Q: What is the target, and where does the binder sit?

A: It is 50S ribosomal protein L29 from Hyphomicrobiales, part of the large ribosomal subunit. The binder, an antibody Fv, is modelled against two helices and the loop joining them.

Q: Here is the target sequence: MATIVRLSQEQITQLLDEADSMENALKELHAELVDIGTPKETVARFARVHDRFTAVMTFLRRQRELGA

And here is the starting design: VH: EVQLVQSGAEVKKPGESLKISCKGSGYTFIYHAIGWVRQMPGKGLEWMGIIYPHISLIRYSPSFQGQVTISADKSITTAYLQWSSLKASDTAMYYCARDTDDDSWALEYWGQGTLVTVSS VL: DIVMTQTPLSSPVTLGQPASISCRSSQSVKDTNGNTQLSWLQQRPGQPPRLLIYKVSNRLSGVPDRFSGSGAGTDFTLKISRVEAEDVGVYYCMQWVGKSVTFGGGTKVEIK

A model of the two together, with the target as the first chain:
């Protein structure tokens, strides 16, 4: 049995579906934090976390395109 | 150095469309809000609305909801204010402004203004 | 929306004398941490607005110490201890809590 497992195009697509749902939730939470008057530093910290997640999403989308 | 550079003065007729711009530089564009402020000739400052470019969140003052469109292009660090059909009452100075560098909610950096004149 | 009411509308002042500008909010302007998000802007003739004071009393870097802000609750004051010719212009209070931003009507400071 191989000790290294590569993600299939289907597995990447499933990961992207889950991550899209999570990114939408992050966007909605970000907007809510702004709307309720959350301290600016807290909003900024959340935005930076959101950016790191978006970078992971960009990587996954690129992996799907290259595997096509 | 943080700068907001606005597009040049415009002379338009009623019914024409217009899109003015505010280019930010010297900071990370998506981490800061850009607001738009109207100042009619001889009058005070009026809040129009704001964009948070990170998530494309736009919030309009009730007086301007449906009257203008606020948008941004993150790739060129530019915010926009747009009218589909100008009225003579849109004649004013328009400023863009960015929030502070620290954790306070205030408008620290201001563009030079864009004068829009709408007349027959 | 939070209404910001400024008085006076015009403040003619002799050079070197103090000026005092009042701003009243129609409701609390505190964020969820209890910070009061009240700021003061200066607009000199023919220029864009300039931030002077944020969070009631904090001077922005480069703002002369003759400018001071104070206040509590819904009543706020901007003071200029000794008015100089360069201080001529219109001063606005502003609040920004959550999605609401509103300006006061402005106070014109001029030399008499």
């Amino acid at each position: 049995m191989a000790t290294i497992v590569r993600l299939s195009q289907e597995q990447i697509t499933q990961l992207l579906d889950e991550a899209d749902s999570m990114e939408n939730a992050l966007k909605e939470l970000h907007a809510e934090l702004v709307d309720i008057g959350t301290p600016k530093e807290t909003v900024a910290r959340f935005a930076r976390v959101h950016d790191r997640f978006t970078a992971v999403m960009t990587f996954l989308r690129r992996q799907r395109e290259l595997g096509a | 150095e943080v700068q907001l550079v606005q597009s040049g003065a415009e002379v338009k007729k009623p019914g024409e469309s217009l899109k003015i711009s505010c280019k930010g530089s010297g900071y990370t564009f998506i981490y800061h809000a850009i607001g738009w402020v109207r100042q009619m000739p001889g009058k005070g400052l009026e809040w129009m609305g704001i964009i948070y470019p990170h998530i494309s969140l736009i919030r309009y003052s009730p007086s301007f909801q449906g009257q203008v469109t606020i948008s941004a292009d993150k790739s060129i660090t530019t915010a926009y204010l747009q009218w589909s059909s100008l009225k003579a009452s849109d004649t004013a100075m328009y400023y863009c402004a960015r929030d502070t560098d620290d954790d306070s909610w205030a408008l620290e950096y201001w563009g030079q203004g864009t004068l829009v004149t709408v007349s027959s | 929306d939070i209404v910001m009411t400024q008085t006076p509308l015009s403040s003619p002042v002799t050079l070197g004398q103090p000026a005092s500008i009042s701003c009243r909010s129609s409701q609390s302007v505190k964020d969820t941490n209890g910070n009061t998000q009240l700021s003061w802007l200066q607009q000199r003739p023919g220029q864009p607005p300039r931030l002077l004071i944020y969070k009631v009393s904090n001077r922005l870097s480069g703002v002369p110490d003759r400018f001071s802000g104070s206040g509590a609750g819904t009543d706020f004051t901007l003071k200029i201890s000794r008015v100089e010719a360069e201080d001529v212009g219109v001063y606005y209070c502003m609040q920004w809590v959550g999605k609401s931003v509103t300006f006061g009507g402005g106070t014109k400071v001029e030399i008499k």

How should I read the steps?

A: HC and LC mark the binder's heavy and light chains, each numbered sequentially; residues without a prefix are the target's. Each step is compared with the parent, the best design so far. All structures and binding outcomes here are computed, not measured.

Q: Does LC Asp31Ser reduce binding to the target?

A: Yes, it is predicted to. LC Asp31 only grazes Gly37 in the target's loop, yet the serine variant cannot be placed reliably. So faint a contact does not explain the loss.

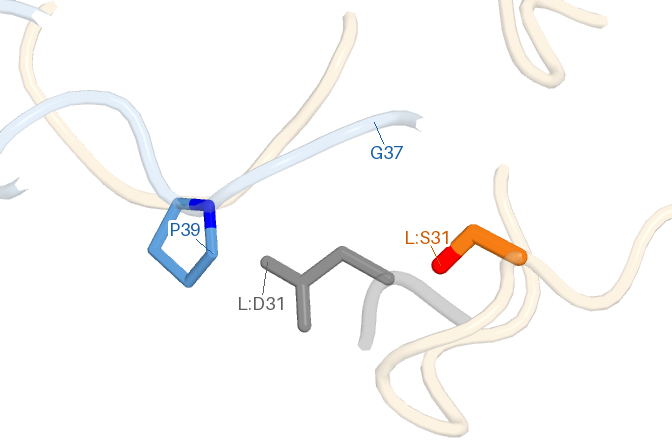
LC Asp31Ser near Gly37 and Pro39, with the old side chain gray, the new one orange and target residues blue. These views use one predicted model apiece and draw its polar contacts as dashes; the text follows the consensus of the predictions, so the two can differ.

Q: After HC Ile55Tyr and HC Asp103Tyr, does the antibody bind more or less avidly?

A: Less avidly, the predictions suggest. HC Ile55 rests against Lys27, His30 and Ala31, and HC Asp103 against Glu41. The variant's pose is uncertain; either bulky ring might crowd its helix.

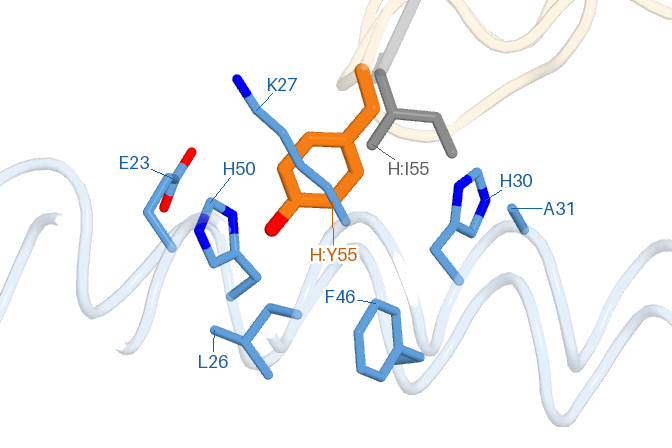
HC Ile55Tyr, with target residues including Lys27, His30, Ala31 and His50.

Q: Where does HC Arg59Ser with LC Asn33Gln stand relative to the parent?

A: Behind it in predicted binding. HC Arg59 forms a salt bridge with Asp35, and LC Asn33 lies against Pro39. No dependable pose emerges. Serine cannot preserve that charge pair, though the longer glutamine may share the blame.

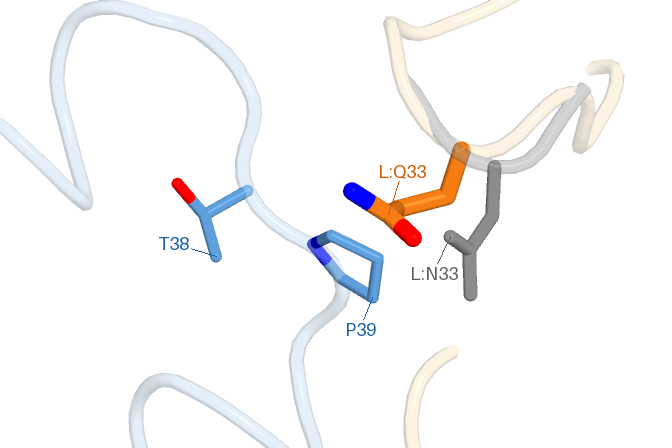
LC Asn33Gln beside Thr38 and Pro39, with the variant overlaid on the parent's pose.

Q: HC Ile55Arg with LC Gly98Asp: keep or toss?

A: Toss; computed binding worsens, and the new contacts are unclear. Arginine may bring a positive charge near Lys27 where isoleucine packed, while aspartate adds a side chain where glycine skims Val34 through Gly37. Either could hurt.

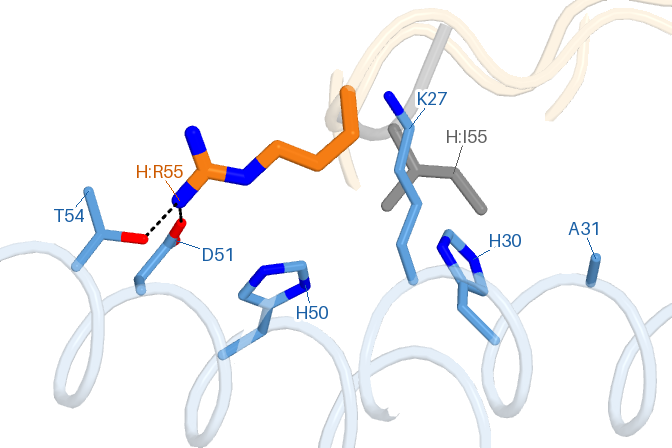
HC Ile55Arg, with target residues including Lys27, His30 and Ala31.

Q: Does HC His54Tyr improve binding?

A: No, predicted binding is worse. HC His54 nestles among His30, Ala47, His50 and Asp51, hydrogen bonding to Asp51 and the Ala47 backbone. The variant has no trustworthy pose; the larger ring probably cannot reproduce that fit.

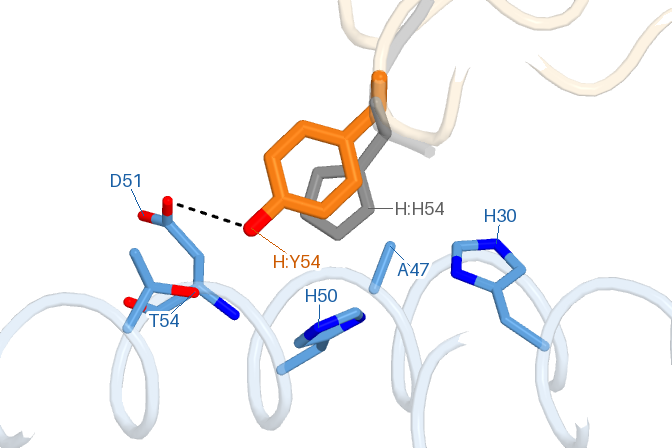
HC His54Tyr among His30, Ala47, His50, Asp51 and Thr54.

Q: Is HC Tyr31Phe harmful or helpful?

A: Harmful in this parent, by prediction. HC Tyr31 leans on Ala47 and Arg48 and hydrogen bonds to Asp51. Phenylalanine lacks the hydroxyl, and losing that polar anchor may be why the variant's placement becomes uncertain.

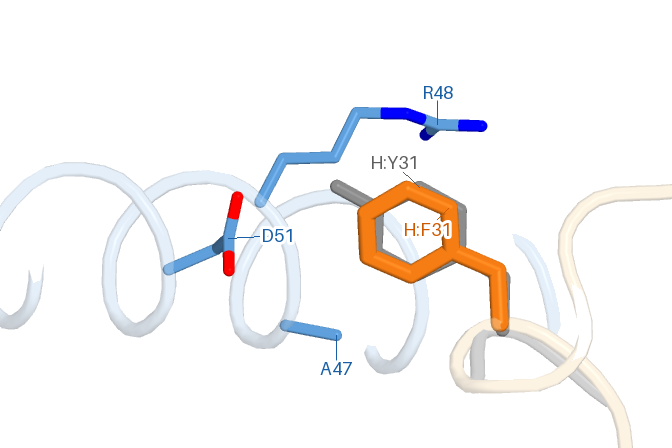
HC Tyr31Phe near Ala47, Arg48 and Asp51.

Q: Does LC Gly98Asp alone reduce binding?

A: Yes, modelled binding falls. Glycine lightly touches Val34, Asp35, Ile36 and Gly37, whereas aspartate yields no reliable arrangement. Crowding or repulsion from Asp35 could be responsible.

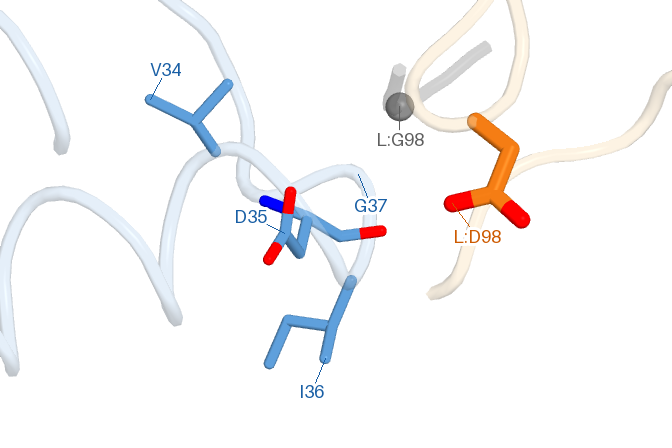
LC Gly98Asp beside Val34, Asp35, Ile36 and Gly37.

Q: After LC Gly98Asn, is binding more or less avid?

A: Less avid, as computed, again without a settled pose. Asparagine is neutral, so charge alone cannot explain both results. Glycine's small size or backbone flexibility probably suits this spot.

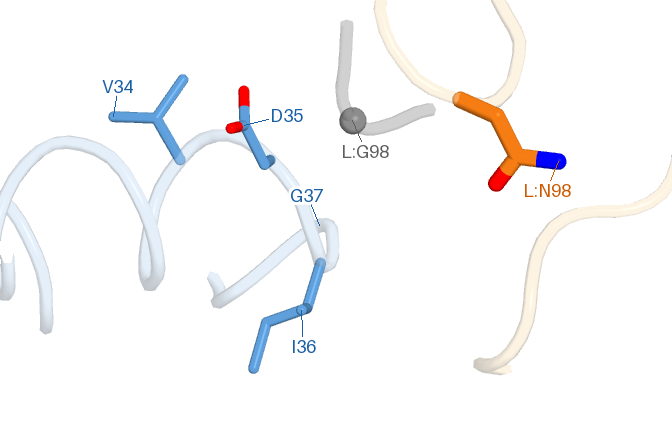
LC Gly98Asn beside Val34, Asp35, Ile36 and Gly37.

Q: Where does HC Trp105Leu with LC Gly98Asp stand?

A: Behind the parent in the predictions, with its contacts unresolved. HC Trp105 lies against Lys40 and hydrogen bonds to the Thr38 backbone, which leucine's side chain cannot do. But LC Gly98Asp is unfavorable by itself, so leucine's share is unknown.

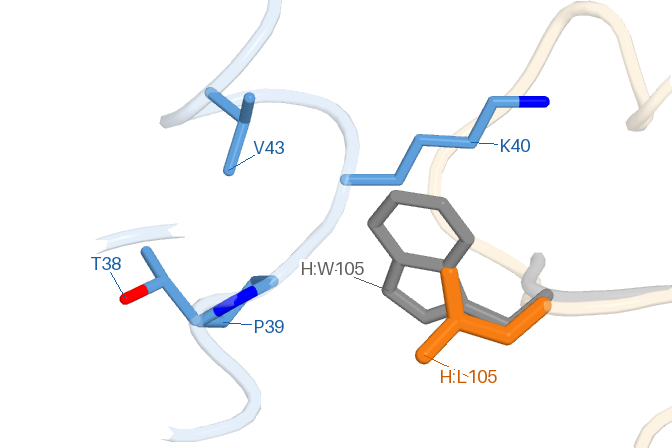
HC Trp105Leu near Thr38, Pro39, Lys40 and Val43, with the variant overlaid on the parent's pose.

Q: LC Gly98Ser with LC Lys99Val: keep or toss?

A: Toss; binding is expected to worsen. Both original residues brush Val34 and Asp35, and the variant cannot be positioned with confidence. Even serine may be a poor stand-in for glycine, although valine's effect is not separated out.

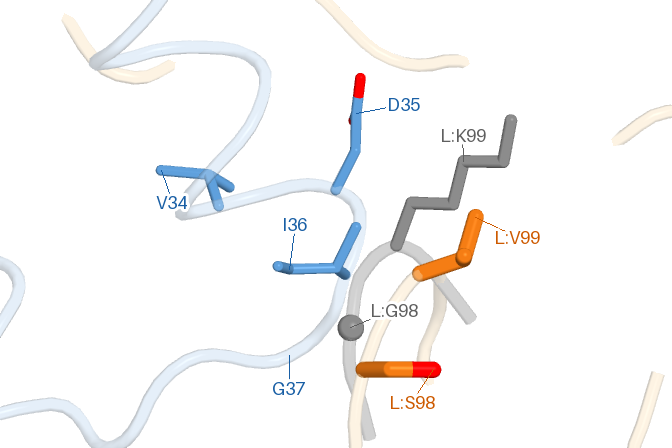
LC Gly98Ser and LC Lys99Val beside Val34, Asp35, Ile36 and Gly37.

Q: Does HC Ile30Lys improve binding?

A: Yes, predicted binding improves, and this variant becomes the parent. Isoleucine hardly reaches Asp51, whereas the long, positive lysine forms a salt bridge with it, the likely source of the gain. Elsewhere, LC Lys99 now settles against Asp35, and their backbones share a hydrogen bond.

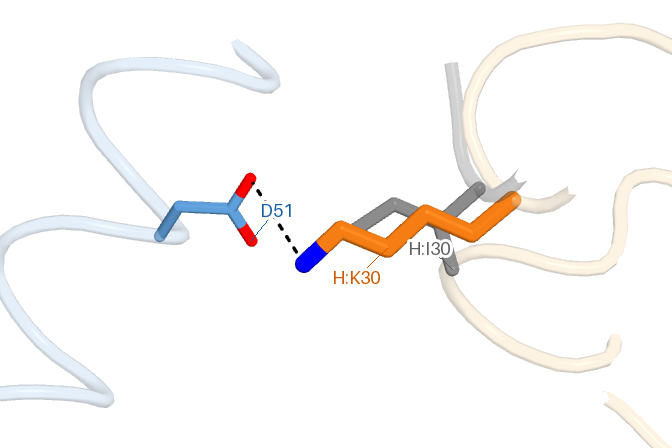
HC Ile30Lys beside Asp51.

Q: Is HC Ile55His with HC Trp105Val harmful or helpful?

A: Very harmful, the predictions say, and no credible pose results. Histidine may disturb isoleucine's packing on Lys27, His30 and Ala31, while valine lacks tryptophan's broad ring and hydrogen bond donor. The large drop cannot be assigned to either alone.

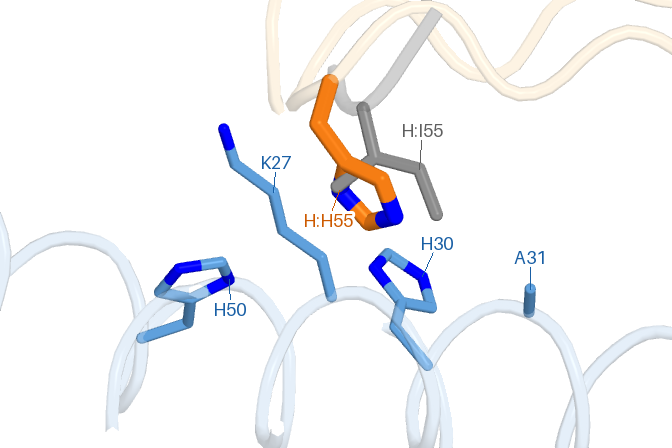
HC Ile55His near Lys27, His30, Ala31 and His50.

Q: Do HC Ser104Trp and LC Thr32Ile reduce binding?

A: Yes, computed binding declines. In the parent, HC Ser104 makes a backbone hydrogen bond to Lys40, and LC Thr32 pairs backbones with Gly37. Both bonds give way to glancing contacts, although HC Tyr31 gains packing on Ala47. The larger side chains may shift the binder's loops.

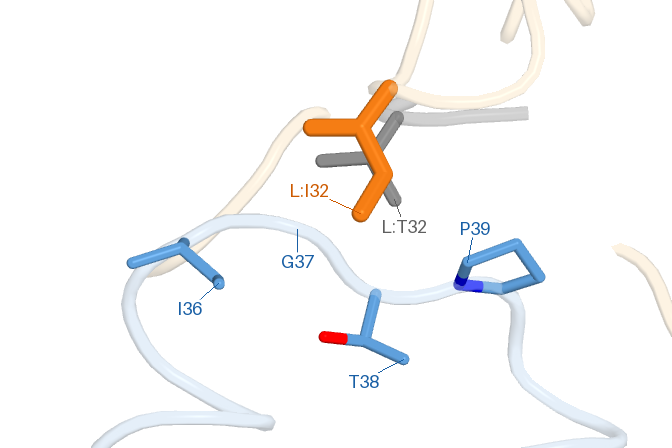
LC Thr32Ile near Ile36, Gly37, Thr38 and Pro39.

Q: After HC Tyr31Phe in the current parent, is binding more or less avid?

A: More avid, by prediction, so it is carried forward with HC Lys30. Tyrosine touches Asp51 and hydrogen bonds to it; phenylalanine packs against both Ala47 and Asp51. HC Trp105 gains contact with Val43, while the hydrogen bonds from HC His54 to Asp51 and HC Ser104 to Lys40 disappear.

The same substitution was unfavorable earlier, and the two parents differ only at HC position 30. Plausibly, once lysine pairs with Asp51, the hydroxyl becomes dispensable and a nonpolar ring fits better.

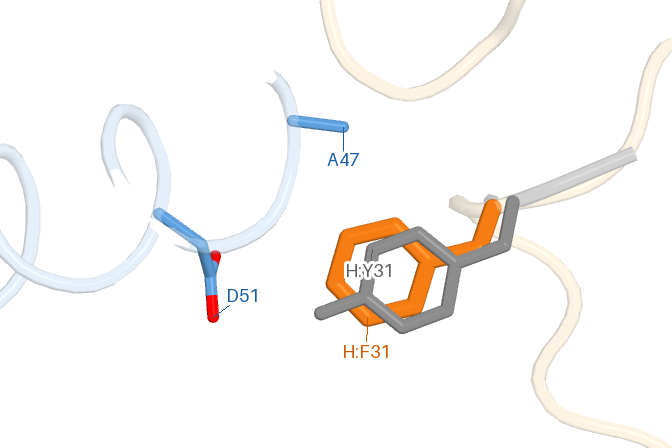
HC Tyr31Phe near Ala47 and Asp51.

Q: Where does HC Ile55Asp with HC Thr100Gly stand?

A: Ahead of the parent in predicted binding, and both are kept. In place of isoleucine's packing on Lys27, His30 and Ala31, HC Asp55 makes a backbone hydrogen bond to Lys27, hydrogen bonds to His30 and touches His30 and His50. A short acidic side chain may suit these histidines.

HC Gly100 retains the backbone hydrogen bond to Lys40 but loses threonine's additional one. HC Tyr52 and HC Leu57 gain contact with His30, HC Leu57 leaves Val34, and HC Lys30 adds packing on Asp51. Neither substitution can be credited alone.

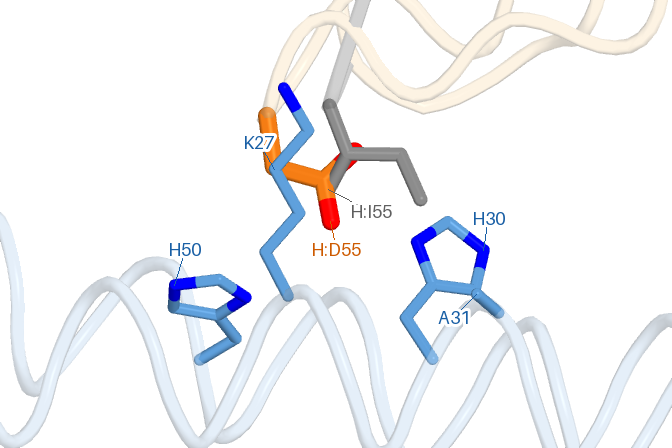
HC Ile55Asp near Lys27, His30, Ala31 and His50.

Q: Which design is best overall?

A: The one carrying HC Ile30Lys, HC Tyr31Phe, HC Ile55Asp and HC Thr100Gly. Its predicted binding is far better than the starting design's, with moderate confidence in the modelled interface.

Its sequence is: VH: EVQLVQSGAEVKKPGESLKISCKGSGYTFKFHAIGWVRQMPGKGLEWMGIIYPHDSLIRYSPSFQGQVTISADKSITTAYLQWSSLKASDTAMYYCARDGDDDSWALEYWGQGTLVTVSS VL: DIVMTQTPLSSPVTLGQPASISCRSSQSVKDTNGNTQLSWLQQRPGQPPRLLIYKVSNRLSGVPDRFSGSGAGTDFTLKISRVEAEDVGVYYCMQWVGKSVTFGGGTKVEIK

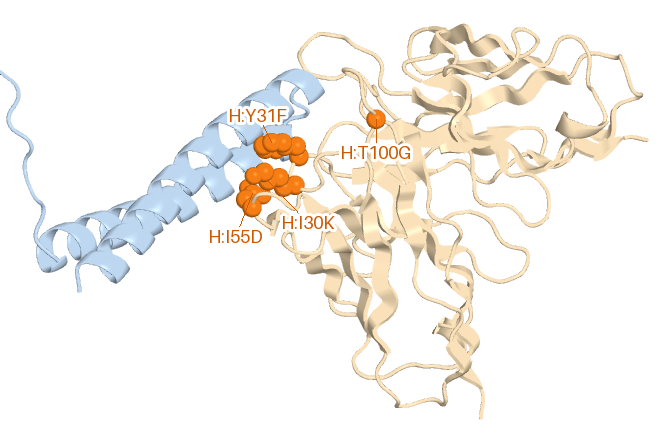
The final complex, with the target pale blue, the binder pale orange and side chains that differ from the start as orange spheres.

Q: What does this target want from a binder?

A: Around Asp51 and Ala47, the predictions favor a positive side chain at HC 30 and an aromatic ring at HC 31, with phenylalanine preferred only once the lysine is present. Near His30 and His50, they favor HC His54 and a short, acidic HC Asp55, the latter seen only alongside HC Gly100.

Around the target's loop, the favored design keeps HC Arg59 paired with Asp35, HC Trp105 against Pro39, Lys40 and Val43, and backbone hydrogen bonds to Val34, Gly37 and Lys40.

The predictions argue against replacing LC Gly98, and against LC Asp31Ser and HC His54Tyr. Tyrosine, arginine or histidine at HC 55 and smaller aliphatic residues at HC 105 also look unfavorable, though that evidence comes only from paired substitutions.